Designing a helical minibinder against YtcD

The starting design is a 90-residue minibinder with three helices, and the model cannot place it on its target with any confidence. That target is YtcD, a putative helix-turn-helix transcriptional regulator from Streptomyces. All structures and changes in binding described here come from computation, not experiment.

Target sequence: MAHRRHDPNVCGVTAAIAVIEGKWKTTLLWLLESGPHRPAELRRKAPGLTEKVLTQALREMEADGLVDRRVYDVLPLKTEYALTAFGRELAEALSPLSDWGHRRLDRLAGPEAAVRTAS

Starting design: MKSNKEIIFELLDELKEEYKDNKKIIKMLNKLKKLIEVNFKSNEYLDIVEQRVQVGINMISDEIKKKKSQEKLKEIYKAFMEEYKKKKSQ

Predicted complex (target, then binder):
């Protein structure tokens, strides 16, 4: 069962976190930022990502409006996934969060580590 | 003799200069650089960092054409994996 997007008590941050939960969804967003991909291309670029896990993650991302499944009318049939405009908005929204995360990592490294890396 | 850290960041800078007019490749290289910097700052996220470095390497490899650039990318990955393995064994 997908998460509860229609719960009136869910705040925007909680709703956003719910759609990126799991090991692979933020990695898939990153891969798809570079353009459409076939499932085999996604698996090749992300070692350790199984077909079953990829298929489930892509279905969830499609249900959340983050990706579109494209089937080309050529033989042999070709299926690709691409970010929707909404999915691209989410990927862009994650950038300042990533920046904040990097600053947190700097704080965990401590003053001596920070001085060493600055020199 | 250069450390693995020096090797990685010198080669990343060389690739950034080589592809400076290609915004897509530069964005990928900047993300890869940030990921590798996490490895040198903290041991807390070793497995996640390693996984994402592999993804970044593969993304860039698909975009670059020149054999010399591919060899630089492989050398970056080799030096990174050497450091990752040392940290895992600690």
């Amino acid at each position: 069962m997908a998460h509860r997007r229609h719960d009136p008590n869910v705040c925007g941050v909680t709703a956003a976190i719910a759609v990126i939960e799991g090991k692979w969804k933020t990695t898939l967003l990153w891969l798809l930022e570079s353009g459409p991909h076939r499932p085999a291309e996604l698996r090749r670029k992300a070692p350790g990502l199984t077909e079953k896990v990829l298929t489930q993650a892509l279905r969830e991302m499609e249900a959340d409006g983050l990706v579109d499944r494209r089937v080309y009318d050529v033989l042999p049939l070709k299926t690709e996934y691409a970010l929707t405009a909404f999915g691209r908005e989410l990927a862009e929204a994650l950038s300042p969060l990533s920046d904040w995360g990097h600053r947190r990592l700097d704080r965990l490294a401590g003053p001596e580590a920070a001085v060493r890396t600055a020199s | 003799m250069k450390s693995n850290k020096e090797i990685i960041f010198e080669l990343l800078d060389e690739l950034k200069e080589e592809y400076k007019d290609n915004k897509k490749i530069i964005k990928m290289l900047n993300k890869l650089k940030k990921l590798i910097e996490v490895n040198f700052k903290s041991n807390e996220y070793l497995d996640i960092v390693e996984q994402r470095v592999q993804v970044g390497i593969n993304m860039i490899s698909d975009e670059i054409k020149k054999k010399k650039s591919q060899e630089k990318l492989k050398e970056i990955y080799k030096a990174f994996m050497e450091e990752y393995k040392k940290k895992k064994s600690q």

At each step, a script makes one or more substitutions in the running best, and the variant takes over only if it is predicted to do better. Substitutions are always in the binder.

Step 1. Gly56→Leu adds a branched, nonpolar side chain to helix 3, where the glycine has no contacts that can be trusted. Per the model, it probably impairs recognition of the target. The variant has no settled pose either, so the structure offers no explanation. Gly56 stays.

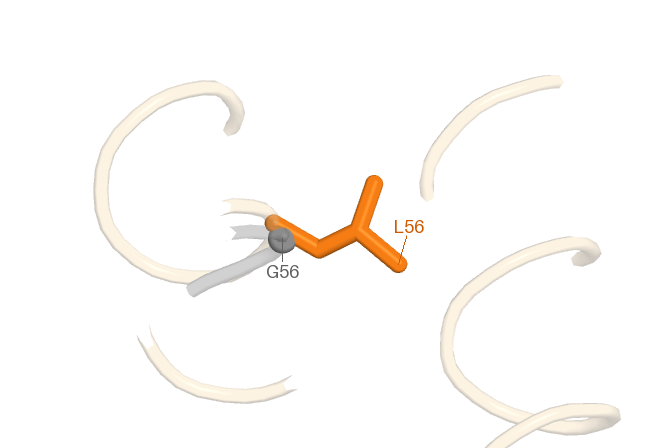
Gly56→Leu, with the old binder laid onto the new pose; old side chains are gray, new ones orange and target residues blue, though none is near enough to draw here. Only one of the repeated predictions is pictured each time, with dashes for its possible hydrogen bonds; some don't hold up in repeat predictions, and the text doesn't count them.

Step 2. Tyr45→Phe removes a hydroxyl from a loop of the still unplaced binder. With this substitution, predicted affinity rises, giving a new running best. The binder now has a defined pose, with Phe45 against the target's Leu105. A plain aromatic ring may suit that nonpolar neighbor, at least in this sequence.

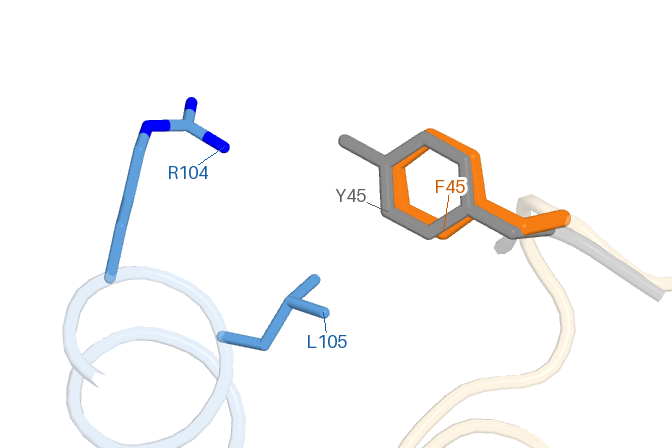
Tyr45→Phe beside the target's Arg104 and Leu105.

Step 3. Phe40→Tyr adds a hydroxyl to a helix 2 ring that has no consistent contact with the target. The computed interface is likely far worse than that of the running best. The pose becomes uncertain again, for reasons the contacts do not reveal, and the variant is dropped.

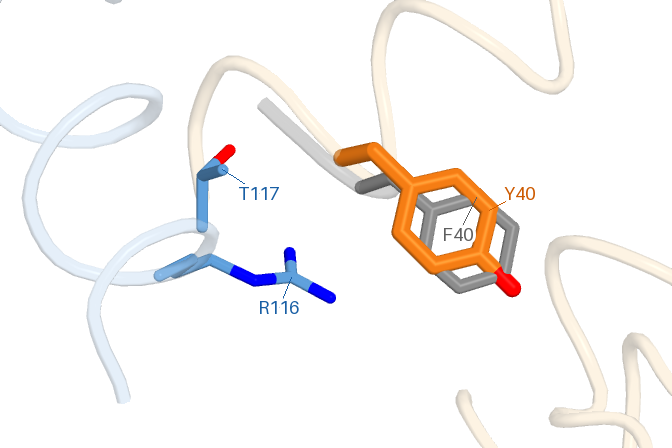
Phe40→Tyr with the target's Arg116 and Thr117.

Step 4. Gln51→Trp enlarges a helix 3 residue that rests on the target's Trp24. Modelled in complex, the variant is seemingly a much weaker binder. It has no reliable placement, perhaps because a bulky indole is hard to fit beside that tryptophan. Gln51 stays.

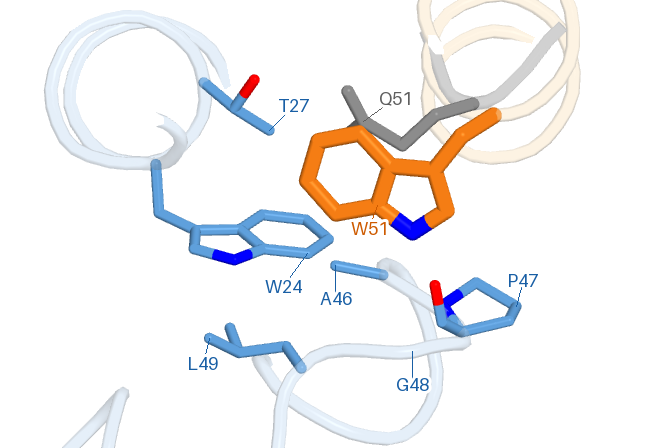
Gln51→Trp laid onto the earlier design's pose, among target residues including Trp24, Thr27, Ala46 and Pro47.

Step 5. Lys31→Ile replaces a helix 2 lysine that lies against the target's Trp30 and forms a salt bridge with its Glu33. The model suggests that recognition is about unchanged. Isoleucine keeps the tryptophan contact and loses the salt bridge, so that charge pair may contribute little. With no gain, Lys31 remains.

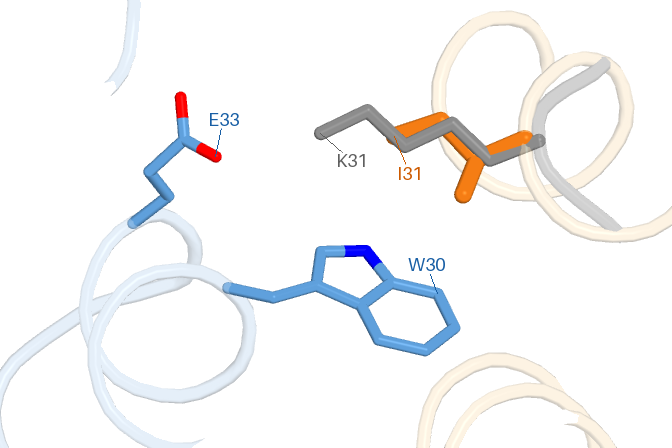
Lys31→Ile beside the target's Trp30 and Glu33.

Step 6. Gln54→Glu puts a negative charge on a helix 3 residue that leans on the target's Pro47. Predicted affinity falls sharply, and the model can no longer settle on a pose. The two side chains are nearly the same shape, so the likely problem is charge beside a nonpolar ring. Gln54 is retained.

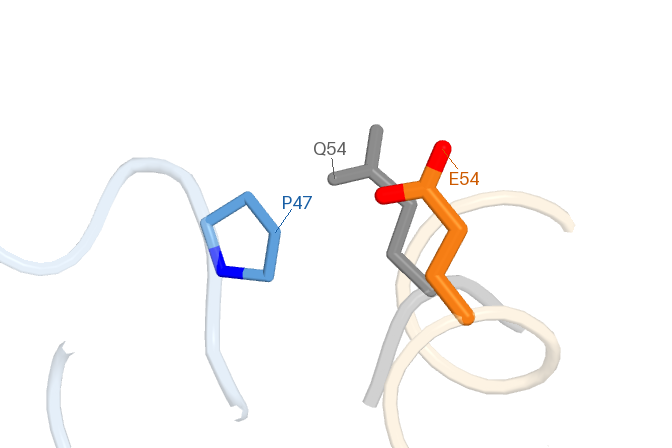
Gln54→Glu next to the target's Pro47.

Step 7. Gln51→Pro swaps the glutamine on the target's Trp24 for a compact ring. The predicted interface is about equal to that of the running best, which stays in place. Proline only grazes the tryptophan, suggesting that close packing from this position is dispensable.

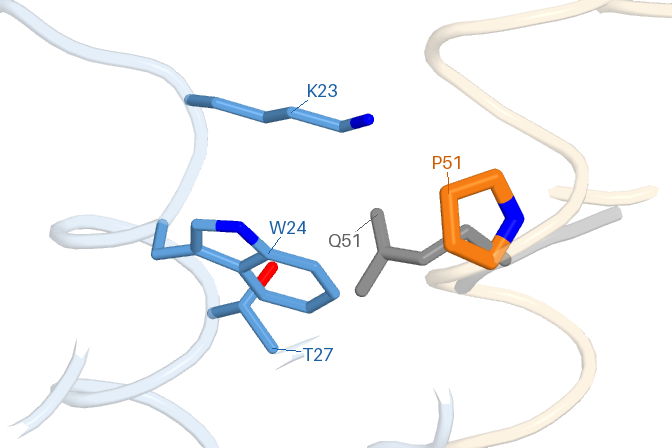
Gln51→Pro with the target's Lys23, Trp24 and Thr27.

Step 8. Lys33→Glu reverses the charge of a helix 2 residue with no regular partner on the target. The modelled variant appears to bind more strongly and becomes the running best. The binder's new Glu33 forms a salt bridge with the target's Arg116, and helix 1 joins in: Phe9 packs against that arginine, Asp13 pairs with its charge, and Lys5 hydrogen-bonds to the backbone of the target's Val115. Replacing a like charge with an opposite one plausibly draws this target loop against both helices.

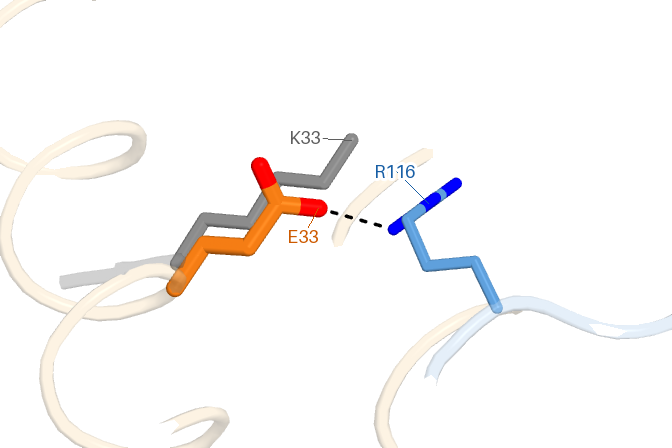
Lys33→Glu and the target's Arg116.

Step 9. Gln51→Met trades the polar side chain on the target's Trp24 for a flexible, nonpolar one. Per the model, recognition probably suffers badly, and Gln51 stays. No dependable pose remains, which hints that an aromatic neighbor does not make this a good site for a long, greasy side chain.

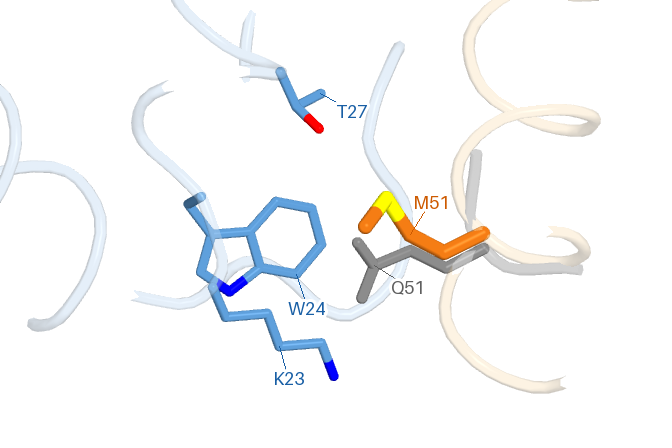
Gln51→Met near the target's Lys23, Trp24 and Thr27.

Step 10. Met28→Ile + Phe40→Tyr + Phe45→Tyr alters two helix 2 residues and restores the original loop tyrosine. Beforehand, Met28 brushes the target's Ser34, Phe40 rests on its Val115, and Phe45 just reaches its Leu105. With all three in the binder, predicted affinity rises, and they are carried forward. Ile28 now grazes the target's Trp30, Tyr40 stays on its Val115, and Tyr45 skims its Arg104 and Leu105. No single substitution can take the credit, but the contrast with step 3 suggests that the effect of Tyr40 depends on the surrounding sequence.

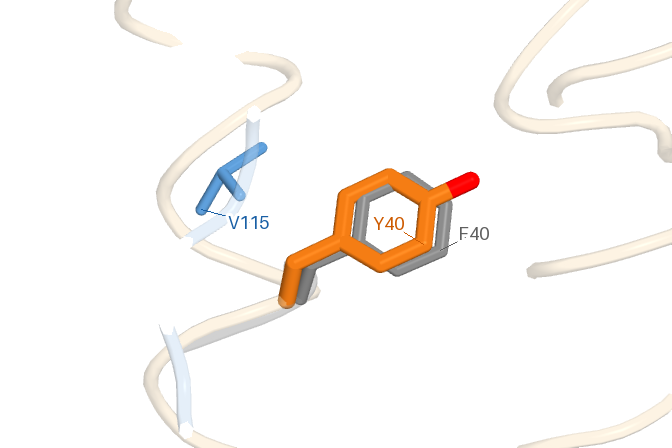
Phe40→Tyr beside the target's Val115.

Step 11. Lys41→Asp changes a helix 2 lysine that lies along the target's Leu105 and Val115 and pairs with its Asp106. The computed interface is likely far poorer than that of the running best. Aspartate holds no lasting contact. Although the binder's Val38 gains the target's His102, Lys5 and Phe9 lose their packing on its Val115, and Asp13 loses its salt bridge. A short acid probably lacks both the reach and the charge for this site, so Lys41 stays.

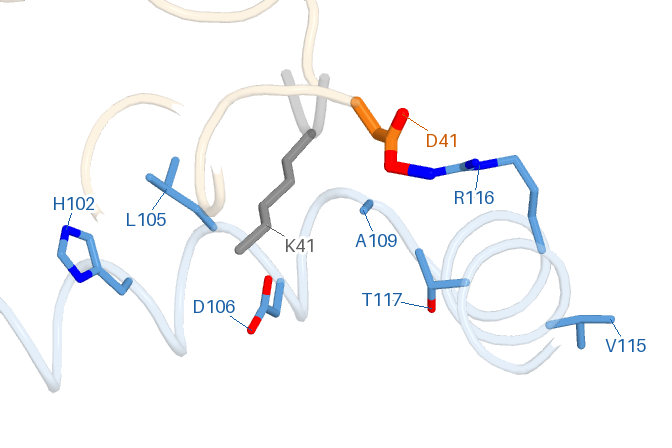
Lys41→Asp among target residues including His102, Leu105, Asp106 and Val115.

Step 12. Glu33→Arg makes the binder's partner for the target's Arg116 positive. In the modelled complex, the variant looks much weaker and is discarded. Arg33 finds no stable partner, and Lys5 and Phe9 both let go of the target's Val115. Repulsion between the arginines is a likely cause, consistent with lysine also faring worse than glutamate here.

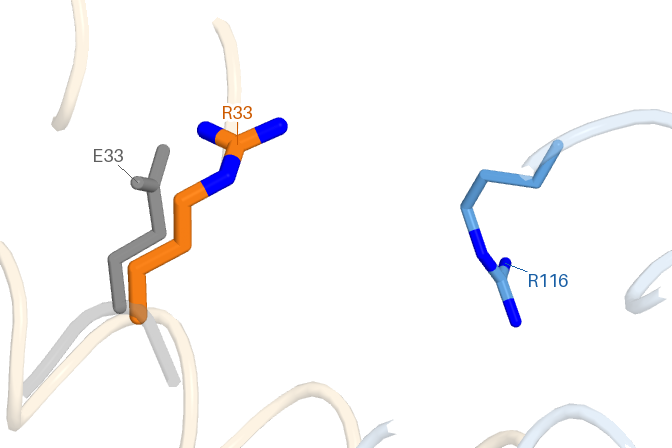
Glu33→Arg and the target's Arg116.

Step 13. Phe9→Tyr + Lys34→Gly + Gln54→Asn touches all three helices. Phe9 sits on the target's Val115 and Arg116, Lys34 on its His102, and Gln54 on its Pro47. According to the model, the set probably impairs recognition, and it is not kept. Tyr9 retains only the arginine, Gly34 hardly reaches the histidine, and Asn54 still meets the proline. Lost packing or glycine's tendency to loosen helices could be responsible, but the effects cannot be separated.

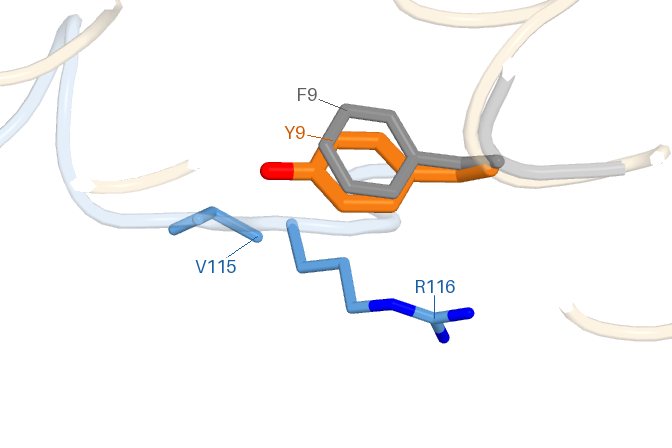
Phe9→Tyr with the target's Val115 and Arg116.

Step 14. Lys31→Leu replaces the helix 2 lysine resting on the target's Trp30. Predicted affinity drops steeply, so Lys31 stays. Leucine still lies against the tryptophan, leaving the drop unexplained by contacts. Isoleucine is tolerated in step 5, so side-chain shape or the changed background may matter more than loss of charge alone.

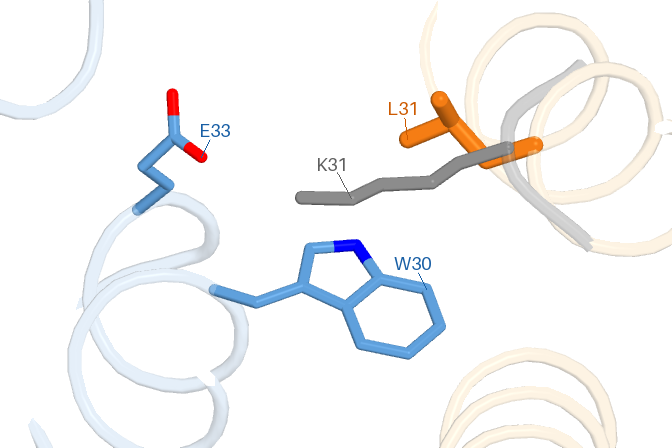
Lys31→Leu beside the target's Trp30 and Glu33.

Step 15. Arg52→Ser shortens a helix 3 residue that hydrogen-bonds to the target's Thr26 and Thr27. The predicted interface is likely worse than that of the running best. Serine makes only a glancing contact with the target's Trp30 and is presumably too short to reach the threonines. Arg52 remains.

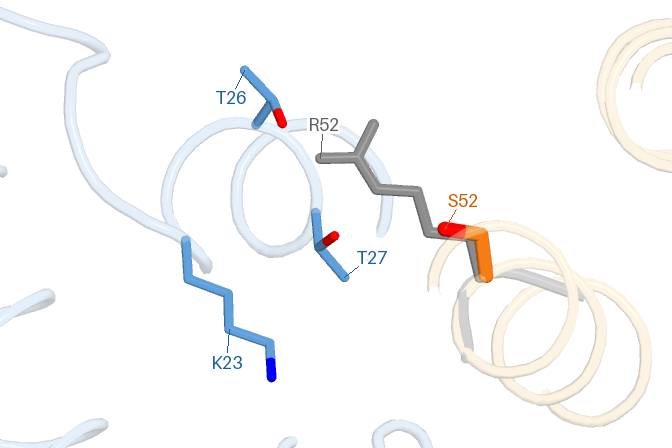
Arg52→Ser with the target's Lys23, Thr26 and Thr27.

Step 16. Ile28→Val + Tyr40→Asn + Gly56→Ala spans helices 2 and 3. Ile28 and Gly56 both lightly touch the target's Trp30, while Tyr40 rests on its Val115. Modelled with the target, the variant seems a far weaker binder and is dropped. Its placement is uncertain. Losing the ring at position 40 or crowding position 56 might contribute, but neither is tested alone here.

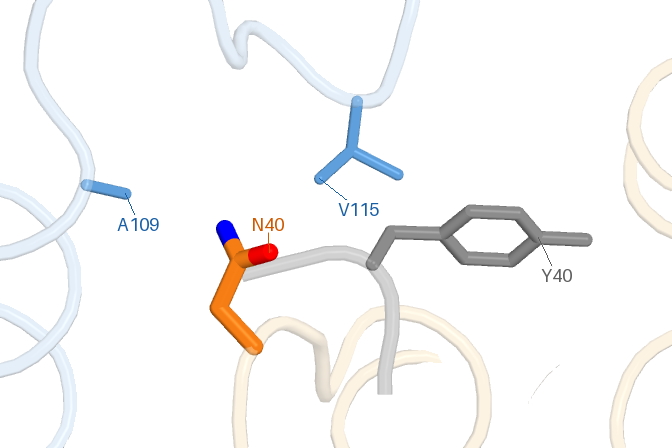
Tyr40→Asn laid onto the earlier design's pose, with the target's Ala109 and Val115.

Step 17. Asp13→Gln neutralizes the helix 1 acid paired with the target's Arg116. Per the model, recognition probably weakens. Gln13 has no persistent contact, and Lys5 and Phe9 lose their hold on the target's Val115. The salt bridge seems to help position that loop for neighboring residues, and Asp13 stays.

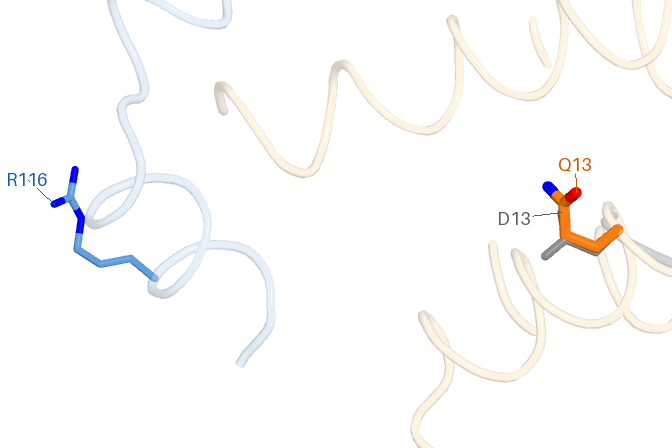
Asp13→Gln and the target's Arg116.

Step 18. Ser42→Thr adds a methyl group to a loop residue that just brushes the target's Leu105. With it in the binder, predicted affinity rises, making this the running best. Threonine touches the leucine just as lightly, so the contacts do not explain the gain. Its branched side chain may steady the loop.

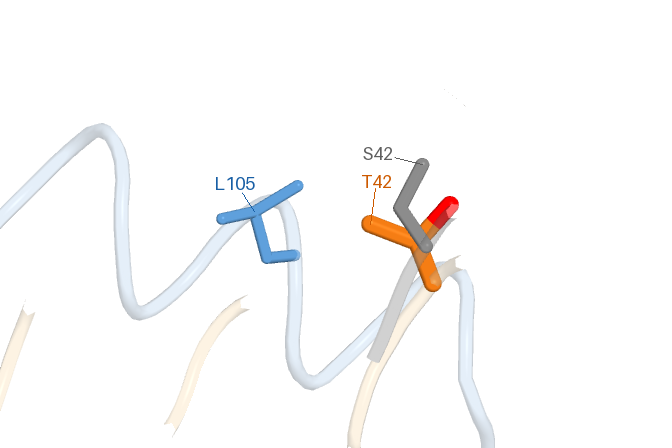
Ser42→Thr beside the target's Leu105.

Step 19. Gln51→Met returns in the updated binder, where the glutamine still lies against the target's Trp24. The computed interface is likely far worse than that of the running best, and Gln51 stays. This time methionine does pack against the tryptophan, so lost contact is not the explanation, but the result agrees with the earlier setbacks for large, nonpolar residues here.

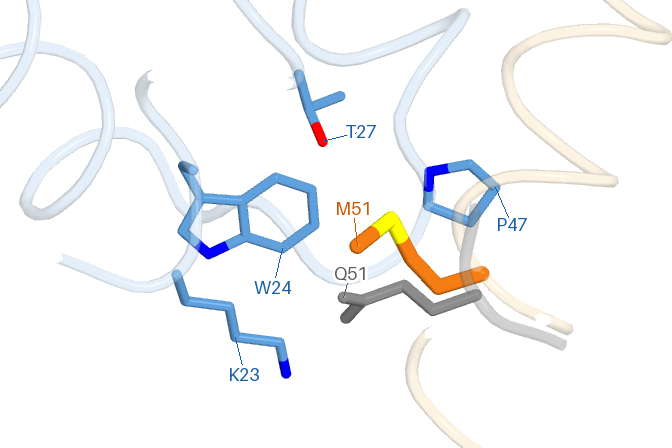
Gln51→Met with the target's Lys23, Trp24, Thr27 and Pro47.

The best design overall comes from step 18 and is predicted to bind far better than the start. It carries Met28→Ile + Lys33→Glu + Phe40→Tyr + Ser42→Thr, with position 45 back at its original tyrosine, and the model places it on the target with confidence.

Final design: MKSNKEIIFELLDELKEEYKDNKKIIKILNKLEKLIEVNYKTNEYLDIVEQRVQVGINMISDEIKKKKSQEKLKEIYKAFMEEYKKKKSQ

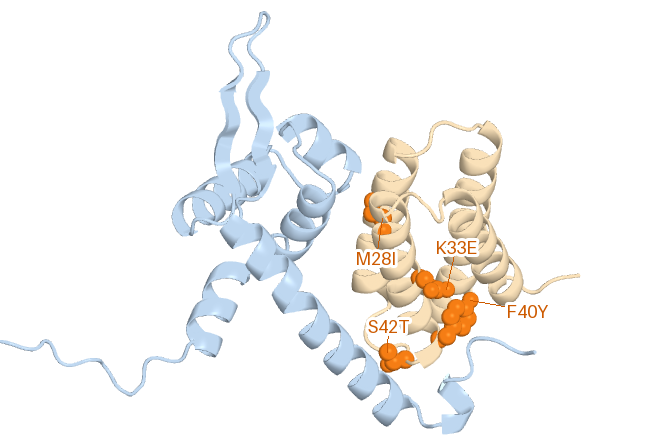
The final complex, with the target pale blue, the binder pale orange and the side chains that differ from the start as orange spheres.

What the predictions favor most clearly is negative charge around the target's Arg116. The binder's Glu33 supplies the salt bridge in the final model, and aspartate is preferred to glutamine at position 13, although its own bridge is absent from that model. Nearby, the binder's Phe9 lays a ring against the arginine, and Lys5 bonds to the backbone of the target's Val115. Position 41 favors a long, positive side chain that can both pack against the target's Leu105 and pair with its Asp106. The binder's Val38 and Lys34 add packing on the target's Leu105 and His102, respectively.

A second patch centers on the target's Trp30, covered by the binder's Lys31 and its nonpolar Leu35, Val55 and Met59. Polar residues surround it: Arg52 reaches the target's Thr27, while the neutral Gln51 and Gln54 rest on its Trp24 and Pro47. At the rim, the binder's Lys24 and Lys27 meet the target's Ser34 and Glu33, Asn58 bonds to the backbone of its Lys45, and Asp62 pairs with its Arg44 and Lys45. These rim positions and the three nonpolar residues are never varied, so their roles rest on the modelled structure alone.

The predictions disfavor a positive charge at binder position 33, an acid at 41 or 54, tryptophan or methionine at 51, serine at 52, and leucine at 31 or 56. Overall, they favor matching the target's charges and keeping the existing packing over adding hydrophobic bulk beside its tryptophans.